Researcher: The target is a universal stress protein from a Cyclobacteriaceae bacterium, possibly a single domain of it.

Target sequence: MKAILCALDFTKASGEALKEAIRLANEKKTHLIVLYTYRLLYTNGLSLAEYRKQVEAKAREEFELLLSNQQVNQKLPIEFIIEIGFLSDRIESYVAKNKVECLVMCEKLAQTMNENLGISLEHFTASLKIPVVIIPESLEIG

Starting design, an 88-residue minibinder: EISIEEFVKELKKFFAKLKAKGQSFSDEVREEVWKLIEKQAKKRGISVKKLVKEVLEELAKSKHPSYETEKLNDLLLEILLKLEDKDQ

Co-folded model of the target and the binder:
């Protein structure tokens, strides 16, 4: 059974990507993997371990809030994965080790990831050899 | 015998080769870089932690970090995190 993989960064735009990922997982009668990545930072007053604990705890709280705002079928298996590193590397690693139906992410996150890629976004997505669904941002004007 | 600056350049060349080949930064690649750092620390007669901190200081001199600099910086912080966990 191939999972729907959703990458998000807790921006408002990622909420729309999560909504579409949930819809696809229900439509395909499969499960949903949600991937969040962050980078380590040296900060004054915090060890790296303390920084990790704070970031990951906050990410879990934000995911639960975001998910609570979605109309989710209680039978839909959802797993939230938090990884340290660059999003592109963690997507590639996951797709290489797991059966994935498609990757869902919002356009802004894809553009941000592209800025930190060592290759073009087009090359990266082609190398995954799975469909990639990019969700356009809804602009809020006024 | 090489300087920290020269060692950083060698590590950056490693990431440049990955980029040129279109290869991902896999767990196997992380292990290869870890081994390079351990070997250099042993050659210099210093701890891995001390070498990692010195390399991070060298990387911090860049105002506009490259792909290689960003990847190396993040890997070094992951190494420090692992070392912190063992010290607990």
């Amino acid at each position: 059974m191939k999972a729907i993989l959703c990458a998000l960064d807790f921006t408002k735009a990622s909420g729309e990507a999560l909504k579409e990922a949930i819809r696809l997982a229900n439509e395909k009668k499969t499960h949903l993997i949600v991937l969040y990545t962050y980078r380590l930072l040296y900060t004054n007053g915090l060890s790296l371990a303390e920084y990790r604990k704070q970031v990951e705890a906050k990410a879990r709280e934000e995911f639960e809030l975001l998910l609570s705002n979605q109309q989710v079928n209680q039978k839909l298996p959802i797993e939230f994965i938090i990884e340290i590193g660059f999003l592109s590397d963690r997507i590639e690693s996951y797709v290489a080790k797991n059966k994935v139906e498609c990757l869902v992410m919002c356009e802004k996150l894809a553009q941000t990831m592209n800025e930190n890629l060592g290759i073009s976004l087009e090359h990266f997505t082609a190398s995954l050899k799975i469909p990639v669904v990019i969700i356009p941002e809804s602009l809020e004007i006024g | 015998e090489i300087s920290i600056e020269e060692f950083v350049k060698e590590l950056k060349k490693f990431f440049a080769k990955l980029k040129a080949k279109g290869q991902s930064f896999s767990d196997e690649v992380r292990e290869e870089v870890w081994k390079l750092i351990e070997k250099q620390a042993k050659k210099r007669g210093i701890s891995v932690k001390k070498l990692v901190k010195e390399v991070l200081e060298e990387l911090a001199k860049s105002k506009h970090p490259s792909y290689e600099t960003e990847k190396l910086n993040d890997l070094l912080l992951e190494i420090l995190l692992k070392l912190e966990d063992k010290d607990q």

How does it sit?

Modeller: All the structures and binding outcomes here are computed predictions, with no laboratory measurement behind them. The binder lies mainly along its fourth helix. Its Leu77, Leu80 and Leu81 cover a hydrophobic patch formed by target Leu40, Tyr42 and Leu48, and its Glu84 hydrogen-bonds to the backbone of target Leu48 and Ala49. Salt bridges join binder Glu70 and Asp74 to target Arg39, binder Lys71 to target Asp89, and binder Asp85 to target Arg52. Off that helix, the binder loop carrying Ser24 and Phe25 rests against target Glu92 and Asp89. This design is the initial incumbent, the best so far, which each round mutates and is compared with.

Researcher: What does L80K do?

Modeller: It scores level with the incumbent and is not kept. Leucine packs on target Tyr42 and Leu48, while lysine keeps only Leu48, probably through its hydrocarbon stem. Binder Phe25 and Asp85 also lose contacts. Tolerance of a charge suggests that position 80 lies at the patch's edge.

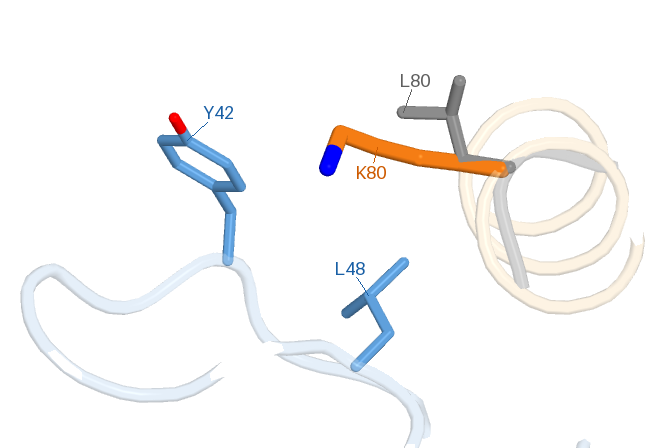
L80K beside target Tyr42 and Leu48, with the old side chain gray, the new one orange and target residues blue. In every panel, a dashed line is a polar contact in that particular model; the discussion ignores those that don't recur across predictions.

Researcher: And E84M, further along the helix?

Modeller: That scores below the incumbent. Glutamate accepts hydrogen bonds from the backbone of target Leu48 and Ala49, whereas methionine only grazes Leu48. Binder Glu78 also comes off target Leu40. The exposed backbone seems to want a polar partner.

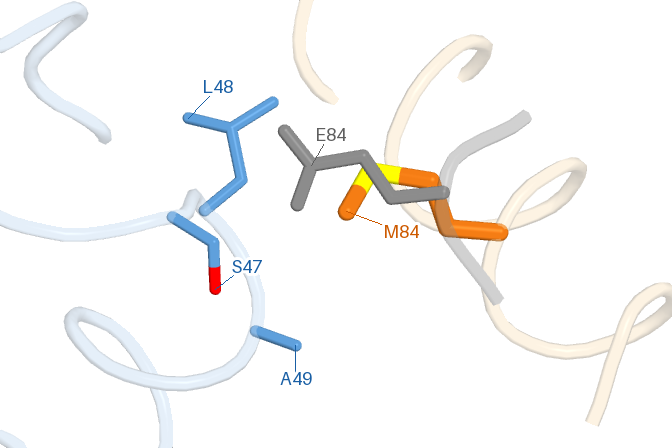
E84M with target Ser47, Leu48 and Ala49.

Researcher: Suppose F25N is paired with E84F?

Modeller: The pair also scores below. In the binder's loop, Asn25 gives up phenylalanine's packing on target Asp89. Phe84 cannot replace the backbone hydrogen bonds and finds no lasting contact. Either loss could be responsible.

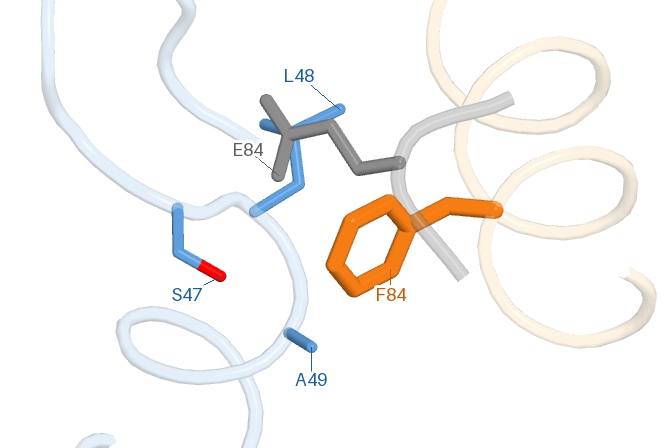
E84F with target Ser47, Leu48 and Ala49.

Researcher: How does L77F fare?

Modeller: Its score falls below the incumbent's. The ring retains leucine's contacts with target Leu40 and Tyr42 and adds Leu48, but neighbouring binder Glu78 loses target Leu40. The extra bulk may disturb how the helix seats, so touching more residues need not mean fitting better.

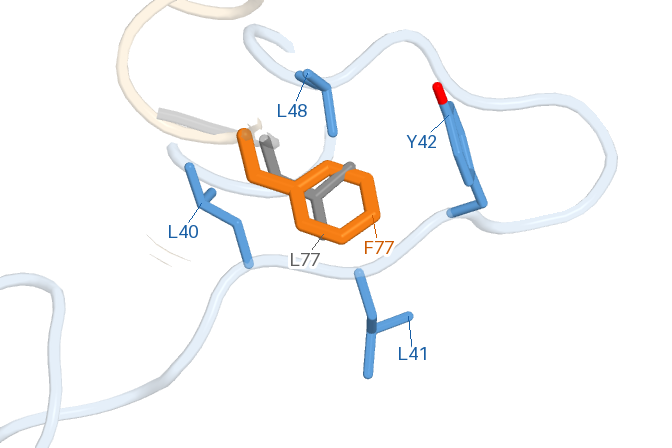
L77F among target Leu40, Leu41, Tyr42 and Leu48.

Researcher: What about K19F with E70Q?

Modeller: They score about the same as the incumbent, which stays. Lys19, in the binder's first helix, only brushes target Gly118, and phenylalanine makes no stable contact. Gln70 turns the salt bridge with target Arg39 into a neutral hydrogen bond. Binder Tyr67 gains packing while other contacts fade, so the changes may offset one another.

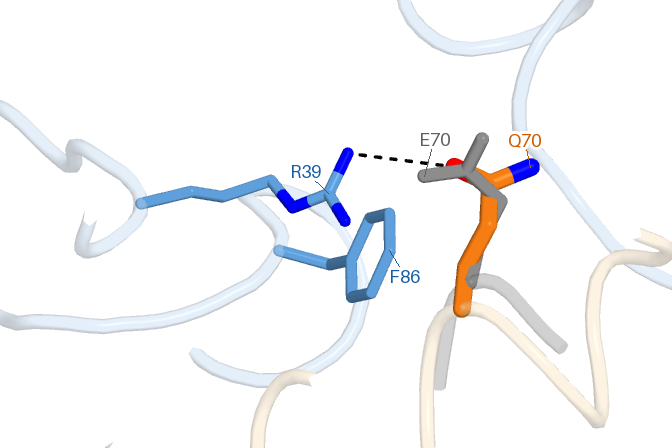
E70Q near target Arg39 and Phe86.

Researcher: And S24D together with L56V?

Modeller: Level again, and neither is kept. Asp24 loses serine's contact with target Glu92, plausibly because the two acids repel. In the binder's third helix, Val56 packs on target Tyr42, which leucine hardly reaches. A gain there could be masking a loss in the loop.

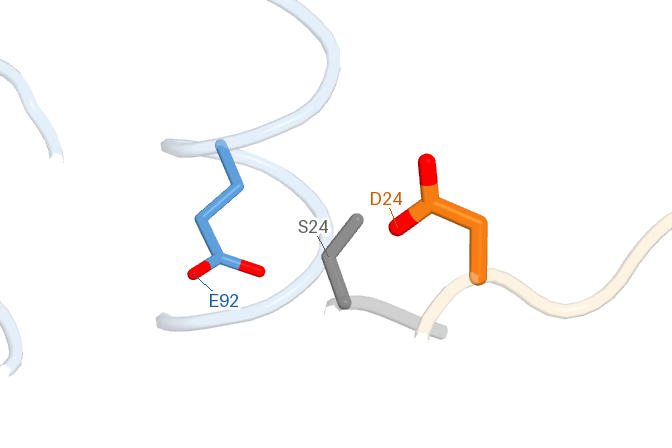
S24D beside target Glu92.

Researcher: What happens with D74E and E84I?

Modeller: This round scores far below the incumbent. The binder can no longer be placed with confidence, so the new contacts are unknown. Its Asp74 ordinarily pairs with target Arg39 and packs on Phe86, and glutamate lengthens that side chain. Isoleucine, meanwhile, cannot make Glu84's hydrogen bonds. The two effects cannot be separated.

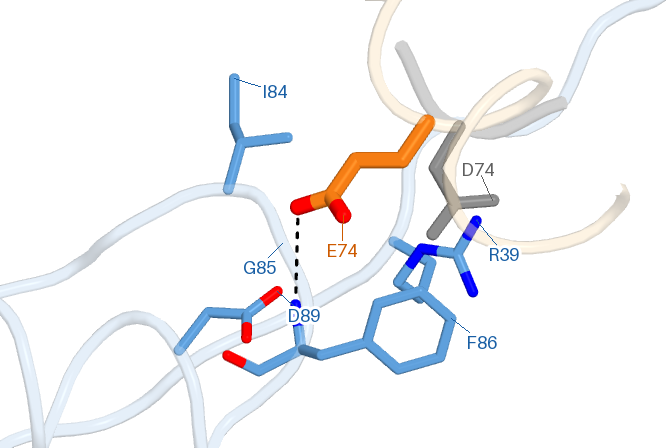
D74E with target Arg39, Ile84, Gly85, Phe86 and Asp89.

Researcher: What does a proline do, as in E70P?

Modeller: It scores on a par with the incumbent and is not adopted. Proline exchanges the salt bridge to target Arg39 for packing on target Phe86. It often disrupts helices, but may be tolerated this early in the binder's fourth. That salt bridge looks dispensable here, perhaps because binder Asp74 also engages the arginine.

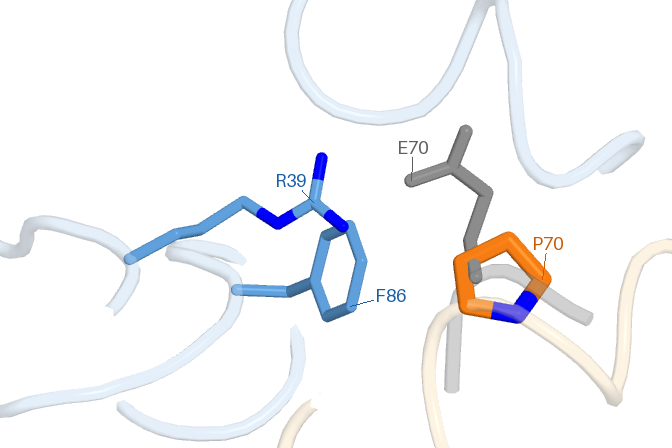
E70P beside target Arg39 and Phe86.

Researcher: How about F25L with K71R?

Modeller: Together they score above the incumbent, and both are carried forward. Leu25 packs on target Asp89 as phenylalanine does. Arg71 preserves lysine's packing on target Phe86 and salt bridge to Asp89, and adds a hydrogen bond to the backbone of target Asn116. Arginine's broad tip can serve several partners at once, a plausible source of the gain, though Leu25 may contribute.

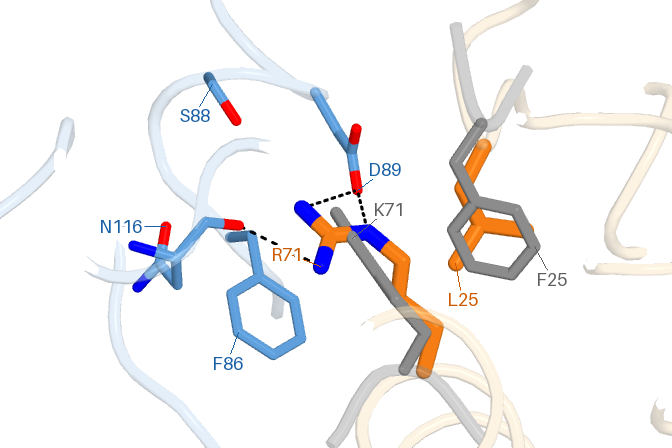
K71R and F25L with target Phe86, Ser88, Asp89 and Asn116.

Researcher: On that design, what do E28R and E84D do?

Modeller: They score below the new incumbent. Position 28, in the binder's second helix, has no consistent target contact before or after. Asp84 keeps the charge but loses the backbone hydrogen bonds, scarcely meeting target Leu48. Being one carbon shorter, it probably cannot reach, although the charge reversal at 28 may also matter.

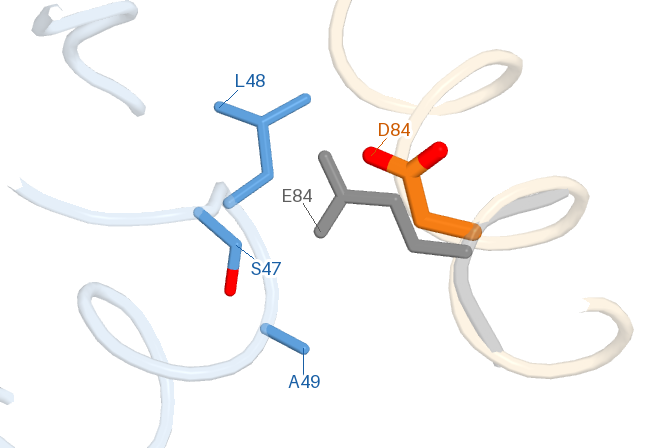
E84D with target Ser47, Leu48 and Ala49.

Researcher: And R30Q combined with L81W?

Modeller: That combination scores far below, and no reliable placement emerges. Glutamine removes a positive charge that sits near target Arg90, which ought to ease repulsion. But binder Leu81 nestles among target Leu40, Leu48, Ala49 and Arg52, where tryptophan may be too large. Crowding is a likely explanation, though this pair cannot establish it.

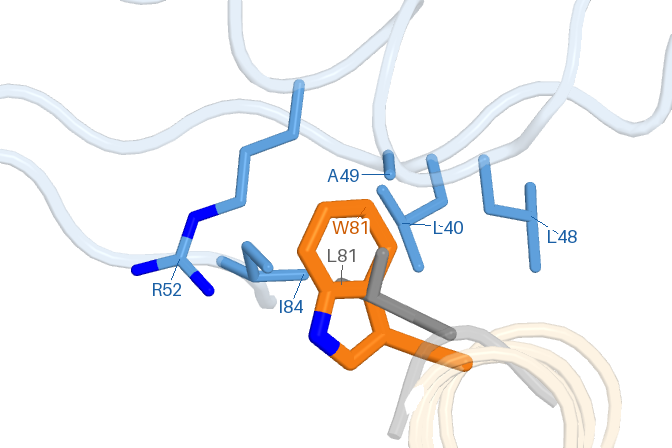
L81W amid target Leu40, Leu48, Ala49, Arg52 and Ile84.

Researcher: What comes of E70M with L77Q?

Modeller: The score drops far below the incumbent's, again without a dependable pose. Methionine removes the charge of binder Glu70, which in this incumbent pairs with target Arg39 and packs on Phe86. Glutamine puts a polar amide where leucine meets target Leu40 and Tyr42. Since position 70 has tolerated losing its charge, I suspect Gln77, but Met70 is not cleared.

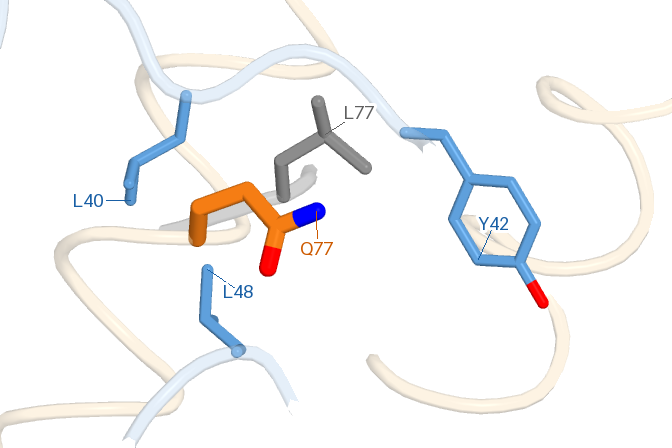
L77Q with target Leu40, Tyr42 and Leu48.

Researcher: What about S24L and R30I?

Modeller: They score far below the incumbent. Binder Ser24 lies against target Asp89 and Glu92, but leucine holds neither, and binder Leu25 slips off Asp89 too. Ile30 removes the like charge near target Arg90 without making a contact. Two hydrophobic substitutions may suit this charged surface poorly, or may reshape the binder's loop.

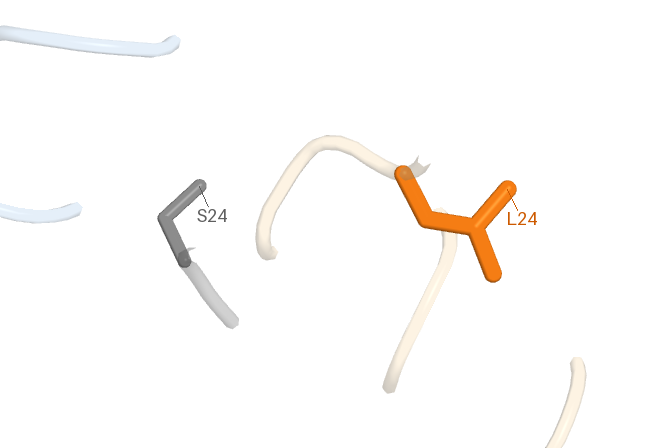
S24L, with the old binder laid onto the new pose and no target residue close enough to draw.

Researcher: How does R71N score by itself?

Modeller: Far below the incumbent. Short, neutral asparagine only skims target Phe86 and Asp89, losing both the salt bridge and the hydrogen bond to target Asn116. Binder Ser24, Leu25 and Asp27 shed contacts as well. This suggests that a long, positive side chain at 71 also helps hold the loop region against the target.

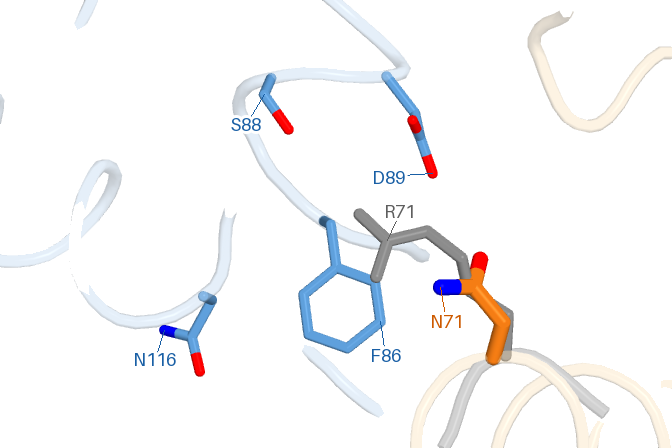
R71N with target Phe86, Ser88, Asp89 and Asn116.

Researcher: And E70Y alone?

Modeller: Tyrosine scores far below as well. It hardly touches target Arg39 and gives up glutamate's packing on Phe86. Binder Arg71 loses its hydrogen bond to target Asn116, and binder Leu25 and Tyr67 lose packing. Glutamine and proline are tolerated in the starting design, so the trouble is probably the ring's bulk unsettling its neighbours, more than the missing charge.

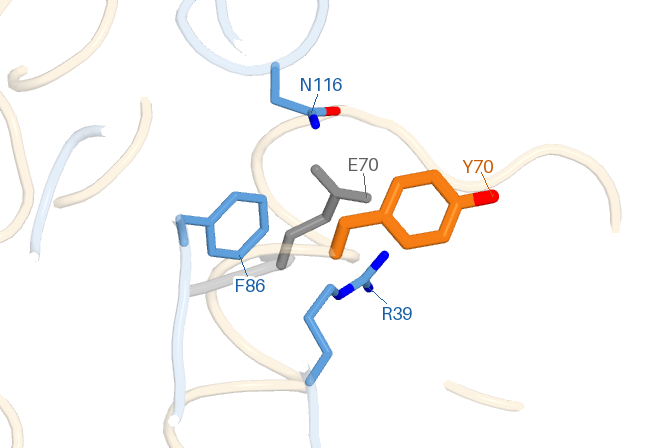
E70Y near target Arg39, Phe86 and Asn116.

Researcher: What does D85E do?

Modeller: It scores above the incumbent and takes its place. Both acids form a salt bridge with target Arg52, so the contacts alone don't explain the gain. Glutamate's extra carbon may allow a more relaxed geometry, and it generally suits a helix better than aspartate does.

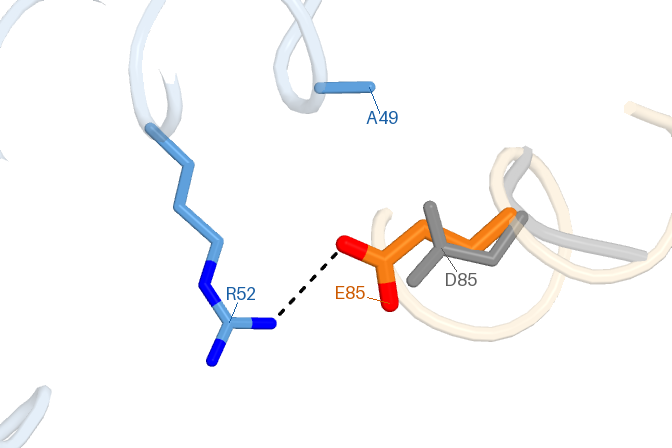
D85E beside target Ala49 and Arg52.

Researcher: From there, what about S26D with L81I?

Modeller: The result scores far below the incumbent. In the binder's loop, Asp26 loses serine's faint contact with target Ser93, and binder Ser24 comes away from target Asp89 and Glu92. Ile81 keeps target Leu48 and Arg52 but loses Leu40 and Ala49, and new packing elsewhere on target Tyr42 does not compensate. Isoleucine's branching near the backbone may fit poorly, or the added acid may be repelled by the target's acids.

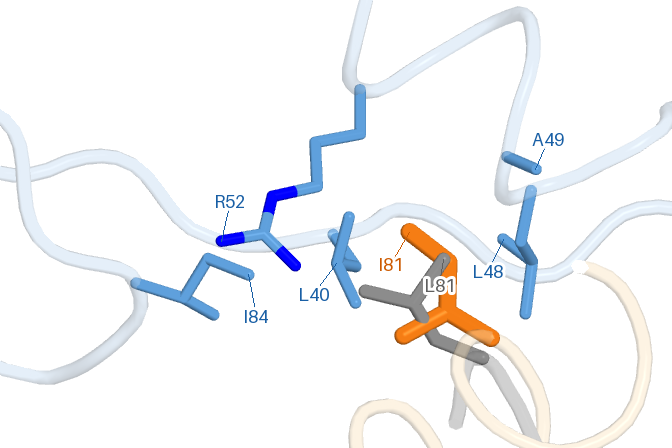
L81I amid target Leu40, Leu48, Ala49, Arg52 and Ile84.

Researcher: And S24A with E78P?

Modeller: That pair scores below the incumbent. The pose shifts, with Ala24 keeping target Glu92 but trading Asp89 for Phe124. Pro78 retains target Ile84 and loses Leu40, while the binder's third helix settles against target Tyr42. Proline in the middle of the main binding helix could distort it, though alanine's share is unknown.

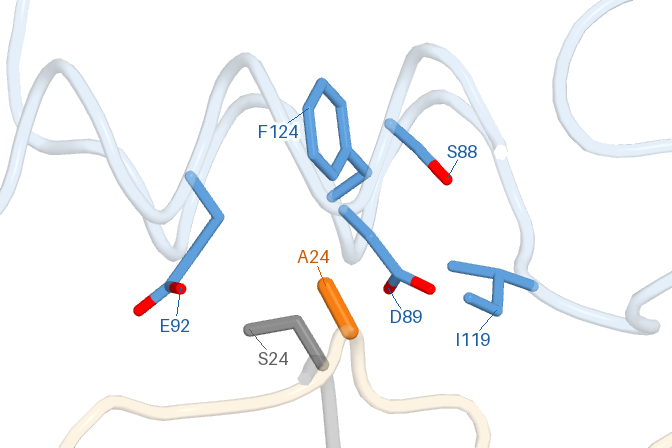
S24A, with the old binder laid onto the new pose, near target Ser88, Asp89, Glu92, Ile119 and Phe124.

Researcher: Which design is best overall?

Modeller: The one carrying F25L, K71R and D85E. It scores far above the start, and its interface is predicted with confidence.

Final sequence: EISIEEFVKELKKFFAKLKAKGQSLSDEVREEVWKLIEKQAKKRGISVKKLVKEVLEELAKSKHPSYETERLNDLLLEILLKLEEKDQ

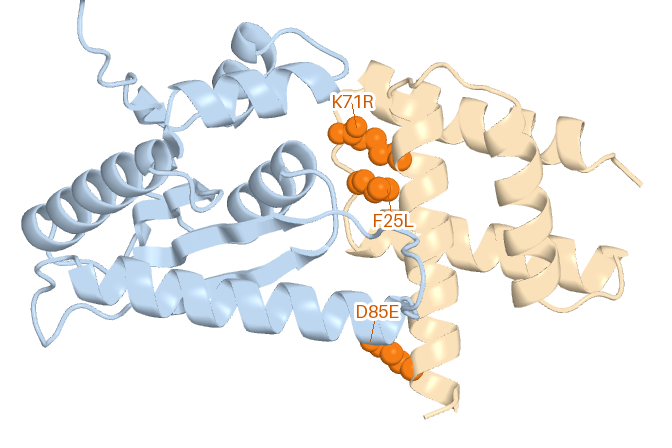
The final complex, with the target pale blue, the binder pale orange and the side chains that differ from the start as orange spheres.

Researcher: So what does this target want from a binder?

Modeller: The predictions favor a helix with leucines at binder positions 77 and 81, covering the target's patch around Leu40, Tyr42 and Leu48. They favor arginine at 71, which in the final model reaches target Phe86, Ser88, Asp89 and Asn116. Acids complete the binder's face: Glu84 for the backbone of target Leu48 and Ala49, Glu85 for target Arg52, and Asp74 with Glu70 for target Arg39. Small, polar Ser24 and Leu25 suit the loop facing target Asp89 and Glu92, while binder position 80 appears more forgiving.

They disfavor aromatic bulk at binder positions 70 and 77, a short neutral residue at 71, and a hydrophobic one at 84. On the weaker evidence of paired mutations, they also argue against shortening Glu84, making 77 polar, reshaping Leu81 or placing proline at 78.